Interviewer: The target is UDP-3-O-(3-hydroxymyristoyl)glucosamine N-acyltransferase from Helicobacter.

Target sequence: MGENVKIIEPCNLYECYLGDNVFVGPFVEIQRGVKIGAKSRIQSHSFLCELVNIGESCFIGHGVMFINDLFTEGKPANGDFTKYKETKIGNRVSIGSNATILPVEICDDVVIGAGSVVTKNITKKGIYAGNPARFIREI

Starting nanobody, numbered straight along the chain: EVQLVESGGGLVQTGDSLRLSCAASGSDLSTALMAWFRQAPGKQRELVARVTFSGYPYYADFAKVRFTISRDTAKQTVYLQMSSLRPEDTAVYYCAVKRGDDVYWGQGTQVTVSS

Predicted structure:
């Protein structure tokens, strides 16, 4: 755990890595091995599953849900290493409340609109929204 | 293309220790999931241990007490420290790396534990 980390209980943090100056709001769950870069803020009721890596200076809104199991064979992975997928969020990414993030890579300097469902990698900085999330405009 | 080279296998006696190494090359693996699997003759390949990009390990039940997985991100290398080896640990041990939808496998290294 880094310096000046602020955690508002109640929350469930399971062997995760928090960088310096990270904020974690109440009712957040962060699962084992998750890494959160410095100065990032995780707002209340968000769920960060295993295999999620969050960069620096990110803002994860309220009730954001991350996924690492797409039920590829029509059923849960149930511990099968080959079925889980990782998520990498770059630096200075802001994710609006109630967004759902499938296993993707998101580059630096992206905004995800509230309520969006991100289903594909994002390689161009800018603003994305919708279900499925689509490019809206540059910042 | 990712290439994986295992080393450290061999013939040992019950109670001995071994350290397996797997060096990965060919691509950036900073976000990859790395793992060791094993396959004994006539059996299905089974997970021994996996480790996340952040170094957090997971172990199969049979490995929890006796084996330790770790990784060195700078060297792109994953290790399996095996202690208190038993004849039932005899198997070909495979390194595996998962990045996105891709799973890469090493050639395997034989571990043989005599009684």
């Amino acid at each position: 755990m880094g310096e000046n980390v602020k955690i508002i209980e109640p929350c469930n943090l399971y062997e995760c890595y928090l960088g310096d100056n990270v904020f974690v709001g109440p009712f957040v769950e962060i699962q084992r091995g998750v890494k959160i870069g410095a100065k990032s803020r995780i707002q209340s009721h968000s769920f960060l599953c295993e295999l999620v890596n969050i960069g620096e200076s990110c803002f994860i809104g309220h009730g954001v849900m991350f996924i690492n199991d797409l039920f590829t064979e029509g059923k849960p992975a149930n511990g099968d290493f080959t079925k889980y997928k990782e998520t990498k969020i770059g630096n200075r990414v802001s994710i609006g409340s109630n967004a759902t993030i499938l296993p993707v890579e998101i580059c630096d300097d992206v905004v995800i609109g509230a309520g969006s469902v991100v289903t594909k990698n994002i390689t161009k900085k800018g603003i994305y929204a919708g279900n499925p999330a689509r490019f809206i405009r540059e910042i | 293309e990712v290439q994986l080279v295992e080393s450290g296998g061999g013939l040992v006696q019950t109670g001995d220790s071994l350290r397996l190494s797997c060096a990965a090359s060919g691509s950036d693996l900073s976000t990859a999931l790395m793992a060791w699997f094993r396959q004994a003759p006539g059996k299905q390949r089974e997970l021994v241990a996996r480790v996340t990009f952040s170094g957090y390990p997971y172990y199969a039940d049979f490995a929890k007490v006796r084996f330790t997985i770790s990784r060195d991100t700078a060297k792109q290398t994953v290790y399996l420290q095996m202690s208190s080896l038993r004849p039932e640990d005899t198997a070909v041990y495979y390194c595996a790396v998962k990045r996105g939808d891709d799973v890469y496998w090493g050639q395997g290294t034989q571990v043989t534990v005599s009684s």

Designer: The complexes here are computer models and the effects on binding are predictions scored from them; nothing has been measured.

Interviewer: The first mutant is T31N. What does the old residue do?

Designer: Thr31 sits in the binder's CDR1 and packs against the target's Lys88. Replacing it is predicted to be highly advantageous, so T31N is carried forward. Asn31 still packs on Lys88 and adds a hydrogen bond to the target's Asn53, while nearby Leu33 now reaches the target's Leu51. The likely reason is that asparagine's amide offers more hydrogen-bonding capacity than threonine's hydroxyl.

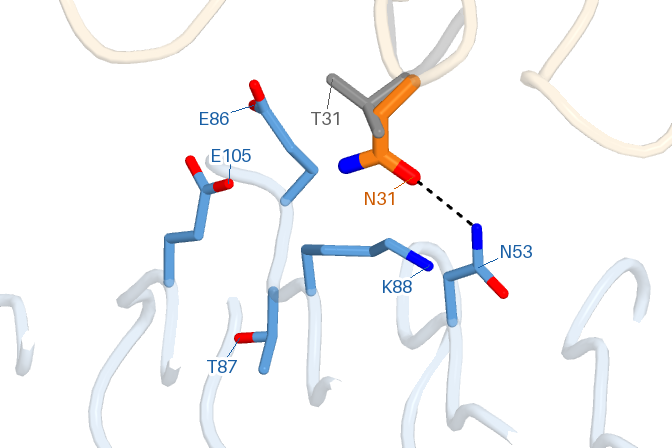
T31N, with the old side chain in gray, the new one in orange and target residues in blue, including Asn53 and Lys88. Each close-up shows one of several predicted models, with close polar atoms joined by dashes; the discussion ignores those that don't recur across predictions.

Interviewer: Next is F53I + R99Q, made on that new incumbent.

Designer: Phe53, in CDR2, packs on the target's Leu51, Val52 and Asn53. Arg99, in CDR3, forms a salt bridge with the target's Glu105. The double mutant scores far below the incumbent and is dropped. The model gives no reliable placement for it, so new contacts can't be read. One edit removes an aromatic ring and the other a positive charge; either loss could matter, and this pair can't separate them.

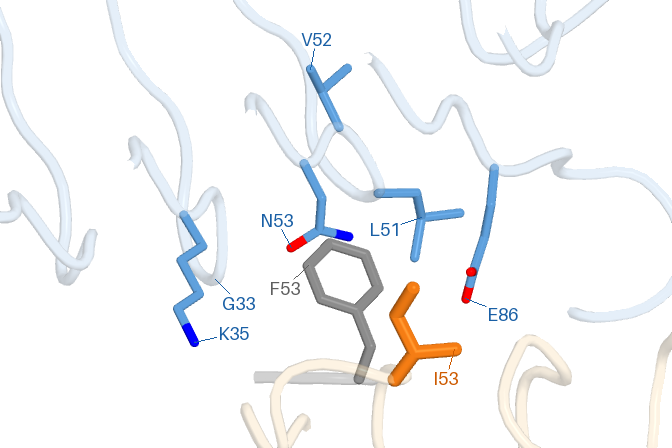
F53I, shown beside the target's Leu51, Val52 and Asn53.

Interviewer: Then G100H + D101Y, both in CDR3. What is there beforehand?

Designer: Gly100 makes a hydrogen bond from its backbone to the target's Glu86, and Asp101 forms a salt bridge with the target's Lys85. Together the edits are expected to hurt, and the incumbent stays. His100 keeps the backbone bond and gains a hydrogen bond and packing with Glu105. Tyr101 merely packs on Lys85, and the binder's Lys98 now lies near that same lysine. Losing the acid opposite Lys85 is a plausible cause, though the edits weren't tested apart.

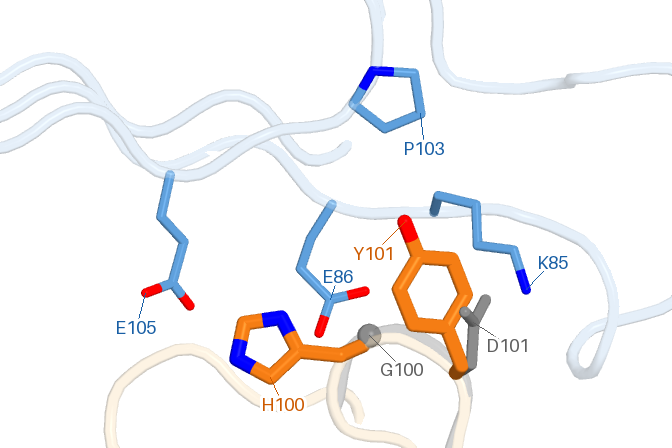
G100H + D101Y, with the target's Lys85, Glu86 and Glu105.

Interviewer: What about N31T + R99G? That puts the original threonine back.

Designer: It does, giving up Asn31's hydrogen bond to the target's Asn53, while Arg99's salt bridge with Glu105 is also at stake. This mutant is predicted to be severely damaging, and it is set aside. Its interface isn't modelled with confidence. Glycine has no side chain to replace arginine's charge, which probably contributes alongside the loss of Asn31.

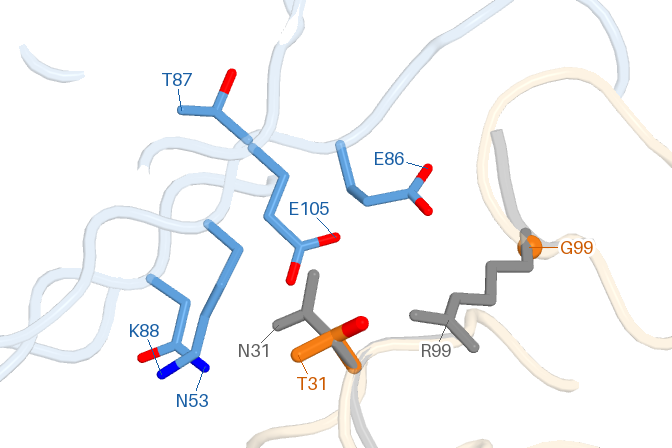
N31T + R99G laid onto the earlier design's pose, near the target's Asn53, Lys88 and Glu105.

Interviewer: And F53R + S54K, two neighbours in CDR2?

Designer: Phe53 has its packing on Leu51, Val52 and Asn53. Ser54 packs on the target's Tyr17, and its side chain hydrogen-bonds to the backbone of Gly33. The pair is expected to reduce affinity sharply, so the incumbent is unchanged. Again no trustworthy arrangement emerges. Two long, charged side chains are probably poor substitutes for an aromatic ring and a small hydroxyl.

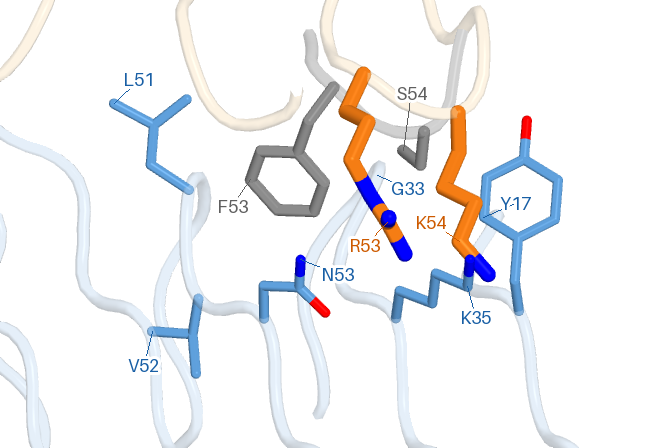
F53R + S54K laid onto the earlier design's pose, with the target's Tyr17, Gly33 and Leu51.

Interviewer: R99T comes alone. Does the salt bridge with Glu105 matter by itself?

Designer: This mutant tests that directly, and it is predicted to be harmful. Arg99 stays. Thr99 only grazes the target's Glu86 and no longer engages Glu105. Threonine is short and uncharged, so it can't replace the salt bridge, which likely explains the drop.

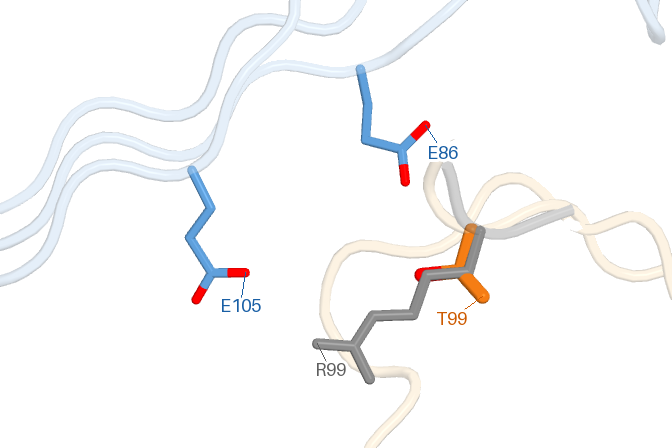
R99T, beside the target's Glu86 and Glu105.

Interviewer: Now N31R + S54R, an arginine in each of two loops.

Designer: Asn31 holds the target's Asn53 and packs on Lys88; Ser54 touches Tyr17 and the backbone of Gly33. With both replaced, the mutant scores far below the incumbent and goes no further. The model doesn't settle on a dependable interface. An arginine at 31 would bring positive charge towards Lys88, a likely source of repulsion, but the share owed to each edit is unknown.

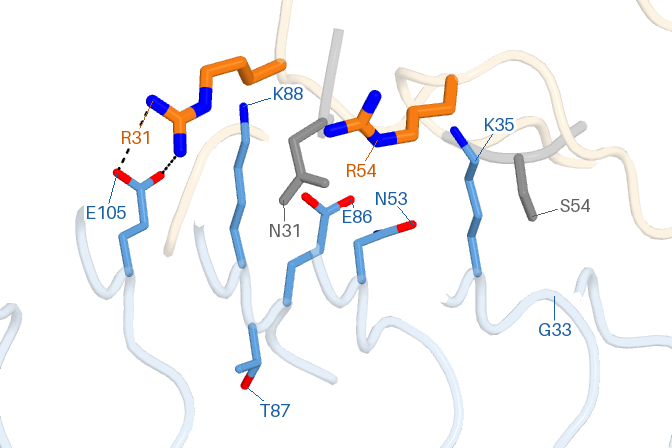
N31R + S54R, with the target's Gly33, Asn53 and Lys88.

Interviewer: The same two positions again: N31Y + S54A.

Designer: The contacts at risk are the same: Asn31 with Asn53 and Lys88, Ser54 with Tyr17 and Gly33. The prediction is strongly damaging, and the incumbent holds. No new contacts can be read with confidence. Alanine's side chain cannot hydrogen-bond, so the link to Gly33 would be lost; the bulkier tyrosine may add to the problem.

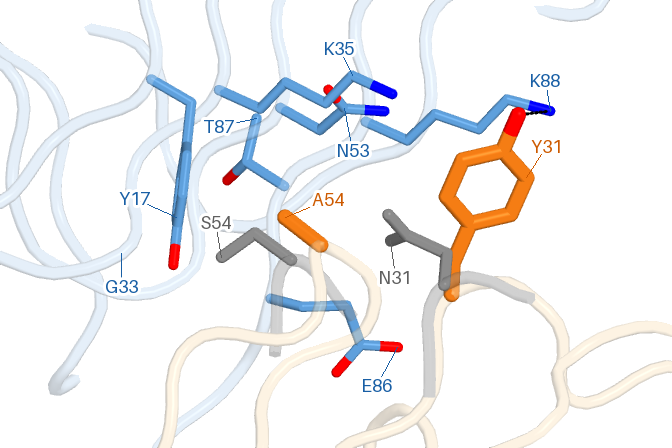
N31Y + S54A, with the target's Tyr17, Gly33, Asn53 and Lys88.

Interviewer: A35F + Y58R moves to fresh positions. What do they do in the incumbent?

Designer: Ala35, in CDR1, packs on the target's Phe81. Tyr58, in CDR2, has no steady contact with the target. Together the edits are expected to enhance affinity greatly, and this mutant becomes the incumbent. Phe35 packs on Thr82. Arg58 packs on Phe81 and forms a salt bridge with the target's Glu50, despite lying close to Arg32. Around them, Leu47 gains packing on Phe81, Phe37 shifts from Phe81 to Thr82, and Leu33 shifts from Phe81 to Glu86. Added hydrophobic surface and a new charge pair both suit this patch, but the gain can't be divided between them.

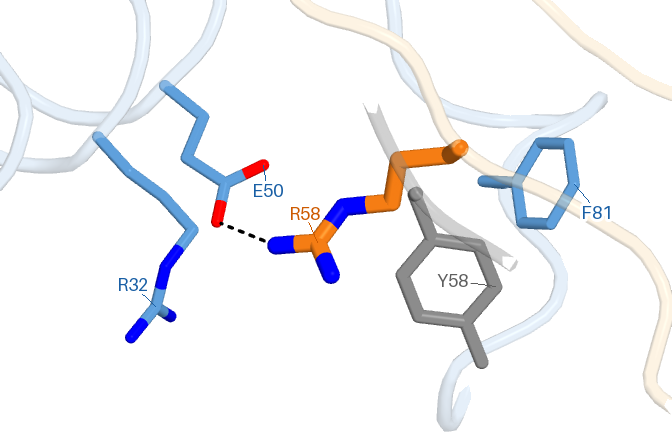
Y58R, with the target's Arg32, Glu50 and Phe81.

Interviewer: On that design, R50K + S54D. Both are in CDR2?

Designer: Yes. Arg50 packs on Leu51 and Phe81, and its side chain hydrogen-bonds to the backbone of Phe81. Ser54 keeps its place by Tyr17 and Gly33. The double mutant is predicted to be very harmful and is rejected. Its placement is too uncertain to interpret. Lysine preserves the positive charge at 50, so lost charge there isn't the explanation; beyond that, the contacts don't say which edit is to blame.

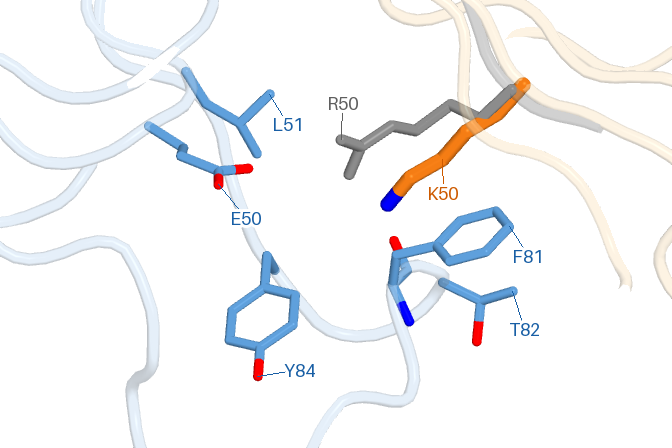
R50K laid onto the earlier design's pose, with the target's Glu50, Leu51 and Phe81.

Interviewer: R99K keeps a positive charge where arginine meets Glu105. Is that enough?

Designer: It is predicted to be tolerated, with essentially no change, so the incumbent keeps its arginine. Lys99 makes only marginal contact with Glu86 and Glu105. The retained charge near two acidic residues may be why it escapes the penalty seen with threonine.

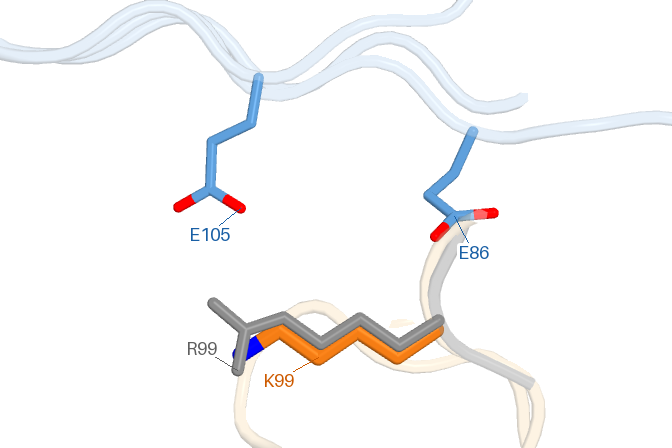
R99K, beside the target's Glu86 and Glu105.

Interviewer: And R99N, which is polar but uncharged?

Designer: It replaces the same salt bridge with Glu105, and it scores below the incumbent. Arg99 remains. Asn99 just brushes Glu86. The binder's Lys98 picks up a salt bridge with Glu86, while Arg50 loses its packing on Leu51. Polarity alone seems insufficient here; the missing positive charge is the likelier cause.

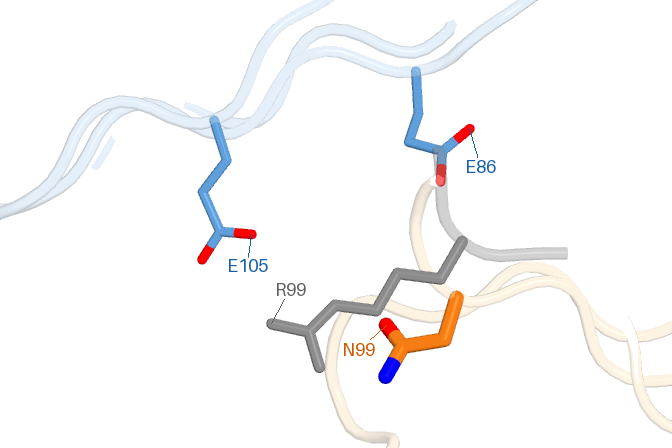
R99N, with the target's Glu86 and Glu105.

Interviewer: One residue earlier, K98R.

Designer: Lys98's side chain hydrogen-bonds to the backbone of the target's Thr82. Changing it is predicted to be harmless, with no clear gain, so it isn't carried forward. Arg98 bonds to the backbones of both Thr82 and Tyr84. Similar charge and hydrogen-bonding ability probably make the swap acceptable, although the extra bond brings no predicted benefit.

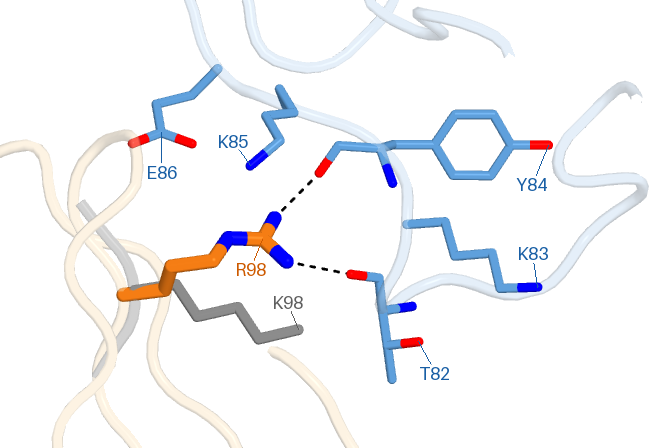
K98R, with the target's Thr82 and Tyr84.

Interviewer: What happens with L33H + F53T?

Designer: Leu33, in CDR1, packs on Leu51 and Glu86. Phe53 now packs on the target's Lys35 as well as Leu51, Val52 and Asn53. Swapping both is expected to hurt badly, and the incumbent survives. The modelled interface is not reliable enough to describe. Both replacements are more polar than the originals, so weaker hydrophobic packing is a reasonable inference, with no way to apportion it.

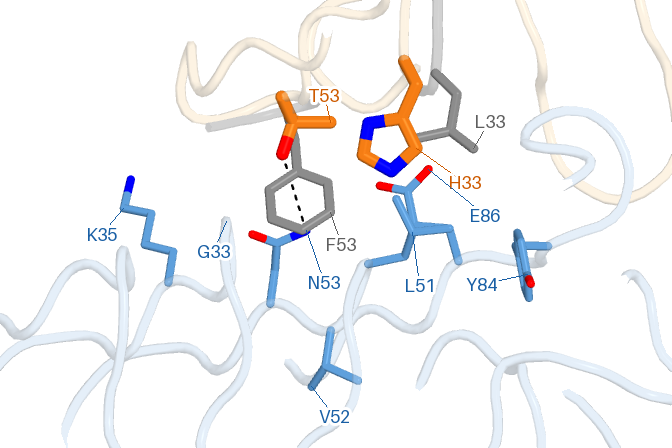
L33H + F53T, with the target's Lys35, Leu51, Val52 and Glu86.

Interviewer: N31D + F53M puts an acid near Lys88 and keeps position 53 hydrophobic.

Designer: The contacts being replaced are Asn31's with Asn53 and Lys88, and Phe53's with Lys35, Leu51, Val52 and Asn53. The result is predicted to be heavily damaging, so neither edit is kept. Asp31 does form a salt bridge with Lys88, but it also sits near the target's acidic Glu105. Met53 packs on Asn53 and Lys88 only, Leu33 loses Leu51, and Lys98 comes close to Lys85. Repulsion from Glu105 and the loss of the aromatic ring may both contribute.

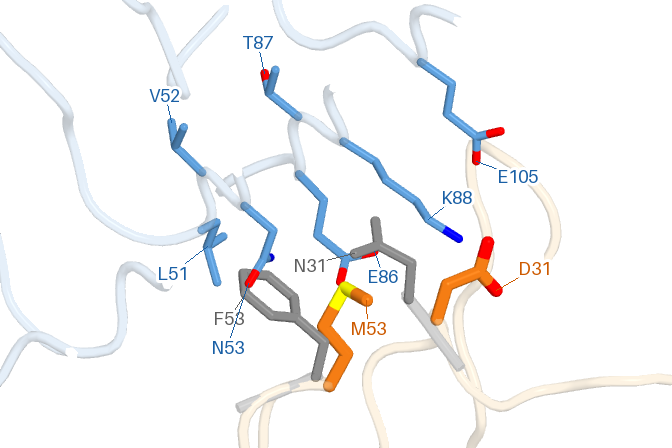
N31D + F53M, with the target's Leu51, Asn53, Lys88 and Glu105.

Interviewer: Now T52S + R99K. The second edit is familiar.

Designer: Thr52, in CDR2, packs on Leu51, and Arg99 has its salt bridge with Glu105. The pair is predicted to be advantageous and replaces the incumbent. Yet Ser52 has only slight contact with Gly33 and Leu51, and Lys99 again lies at the edge of Glu86 and Glu105. R99K alone made no difference on the same background, so the gain points to T52S or to the combination. The contacts don't explain it.

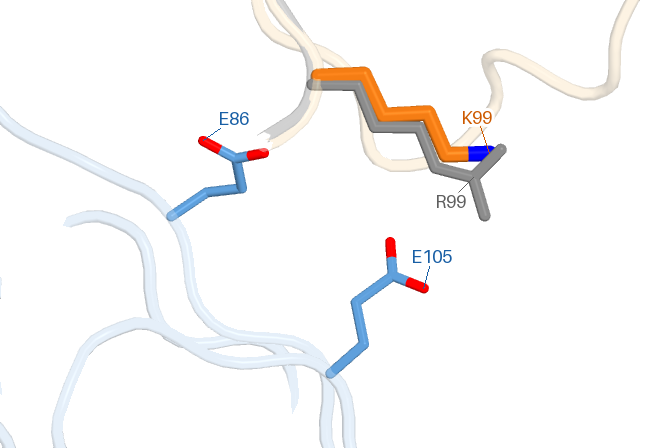
R99K, with the target's Glu86 and Glu105.

Interviewer: On that design, Y56Q. What would be given up?

Designer: Tyr56, in CDR2, hydrogen-bonds to the target's Glu15 and Arg32 and packs on both, plus Gly33. Replacing it is expected to reduce affinity, so the tyrosine stays. Gln56 packs on Arg32 alone, although Phe53 and Ser54 each gain packing on Lys35. Glutamine lacks the aromatic ring, and its lost contacts probably outweigh those gains.

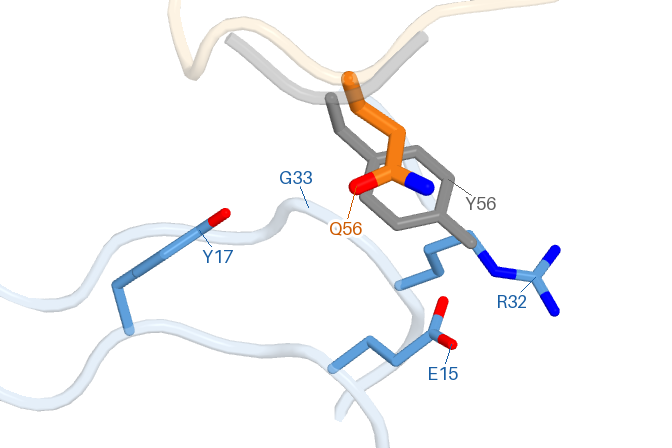
Y56Q, with the target's Glu15, Arg32 and Gly33.

Interviewer: Which design stands at the end?

Designer: The T52S + R99K mutant, which also carries T31N, A35F and Y58R. It scores far above the starting nanobody.

Final sequence: EVQLVESGGGLVQTGDSLRLSCAASGSDLSNALMFWFRQAPGKQRELVARVSFSGYPRYADFAKVRFTISRDTAKQTVYLQMSSLRPEDTAVYYCAVKKGDDVYWGQGTQVTVSS

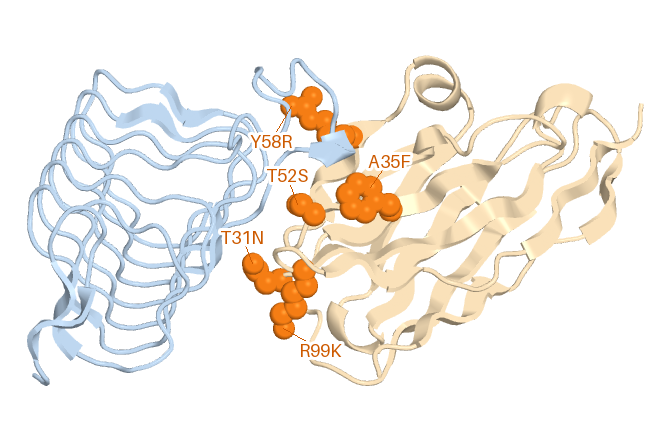
The whole final complex, target in pale blue and binder in pale orange, with side chains that differ from the start as orange spheres.

Interviewer: So what does this target want from a binder?

Designer: The predictions favor hydrophobic side chains facing Phe81 and Thr82: Phe35, Phe37 and Leu47, with Leu33 beside Leu51. Among them sit positive charges, Arg50 and Arg58, each paired with Glu50 in the final model.

In CDR1, they favor asparagine at 31; it beat threonine on its own, while arginine, tyrosine and aspartate failed only in pairs. In CDR2, they favor phenylalanine at 53 and serine at 54. Every replacement tried at either scored far lower, but always alongside another edit, so that advice is provisional. Tyrosine at 56 has firmer support, since glutamine was worse by itself. Serine at 52 is promising but untested alone.

In CDR3, position 99 calls for a positive charge: arginine and lysine are predicted to be equivalent, while threonine and asparagine fall short. Lysine or arginine serves at 98. Keeping Asp101 opposite Lys85 looks prudent, though its loss was tested only together with a change at 100.

What to avoid, on these predictions, is an uncharged residue at 99, the loss of the aromatic ring at 56 and, more tentatively, any exchange of Phe53 or Ser54.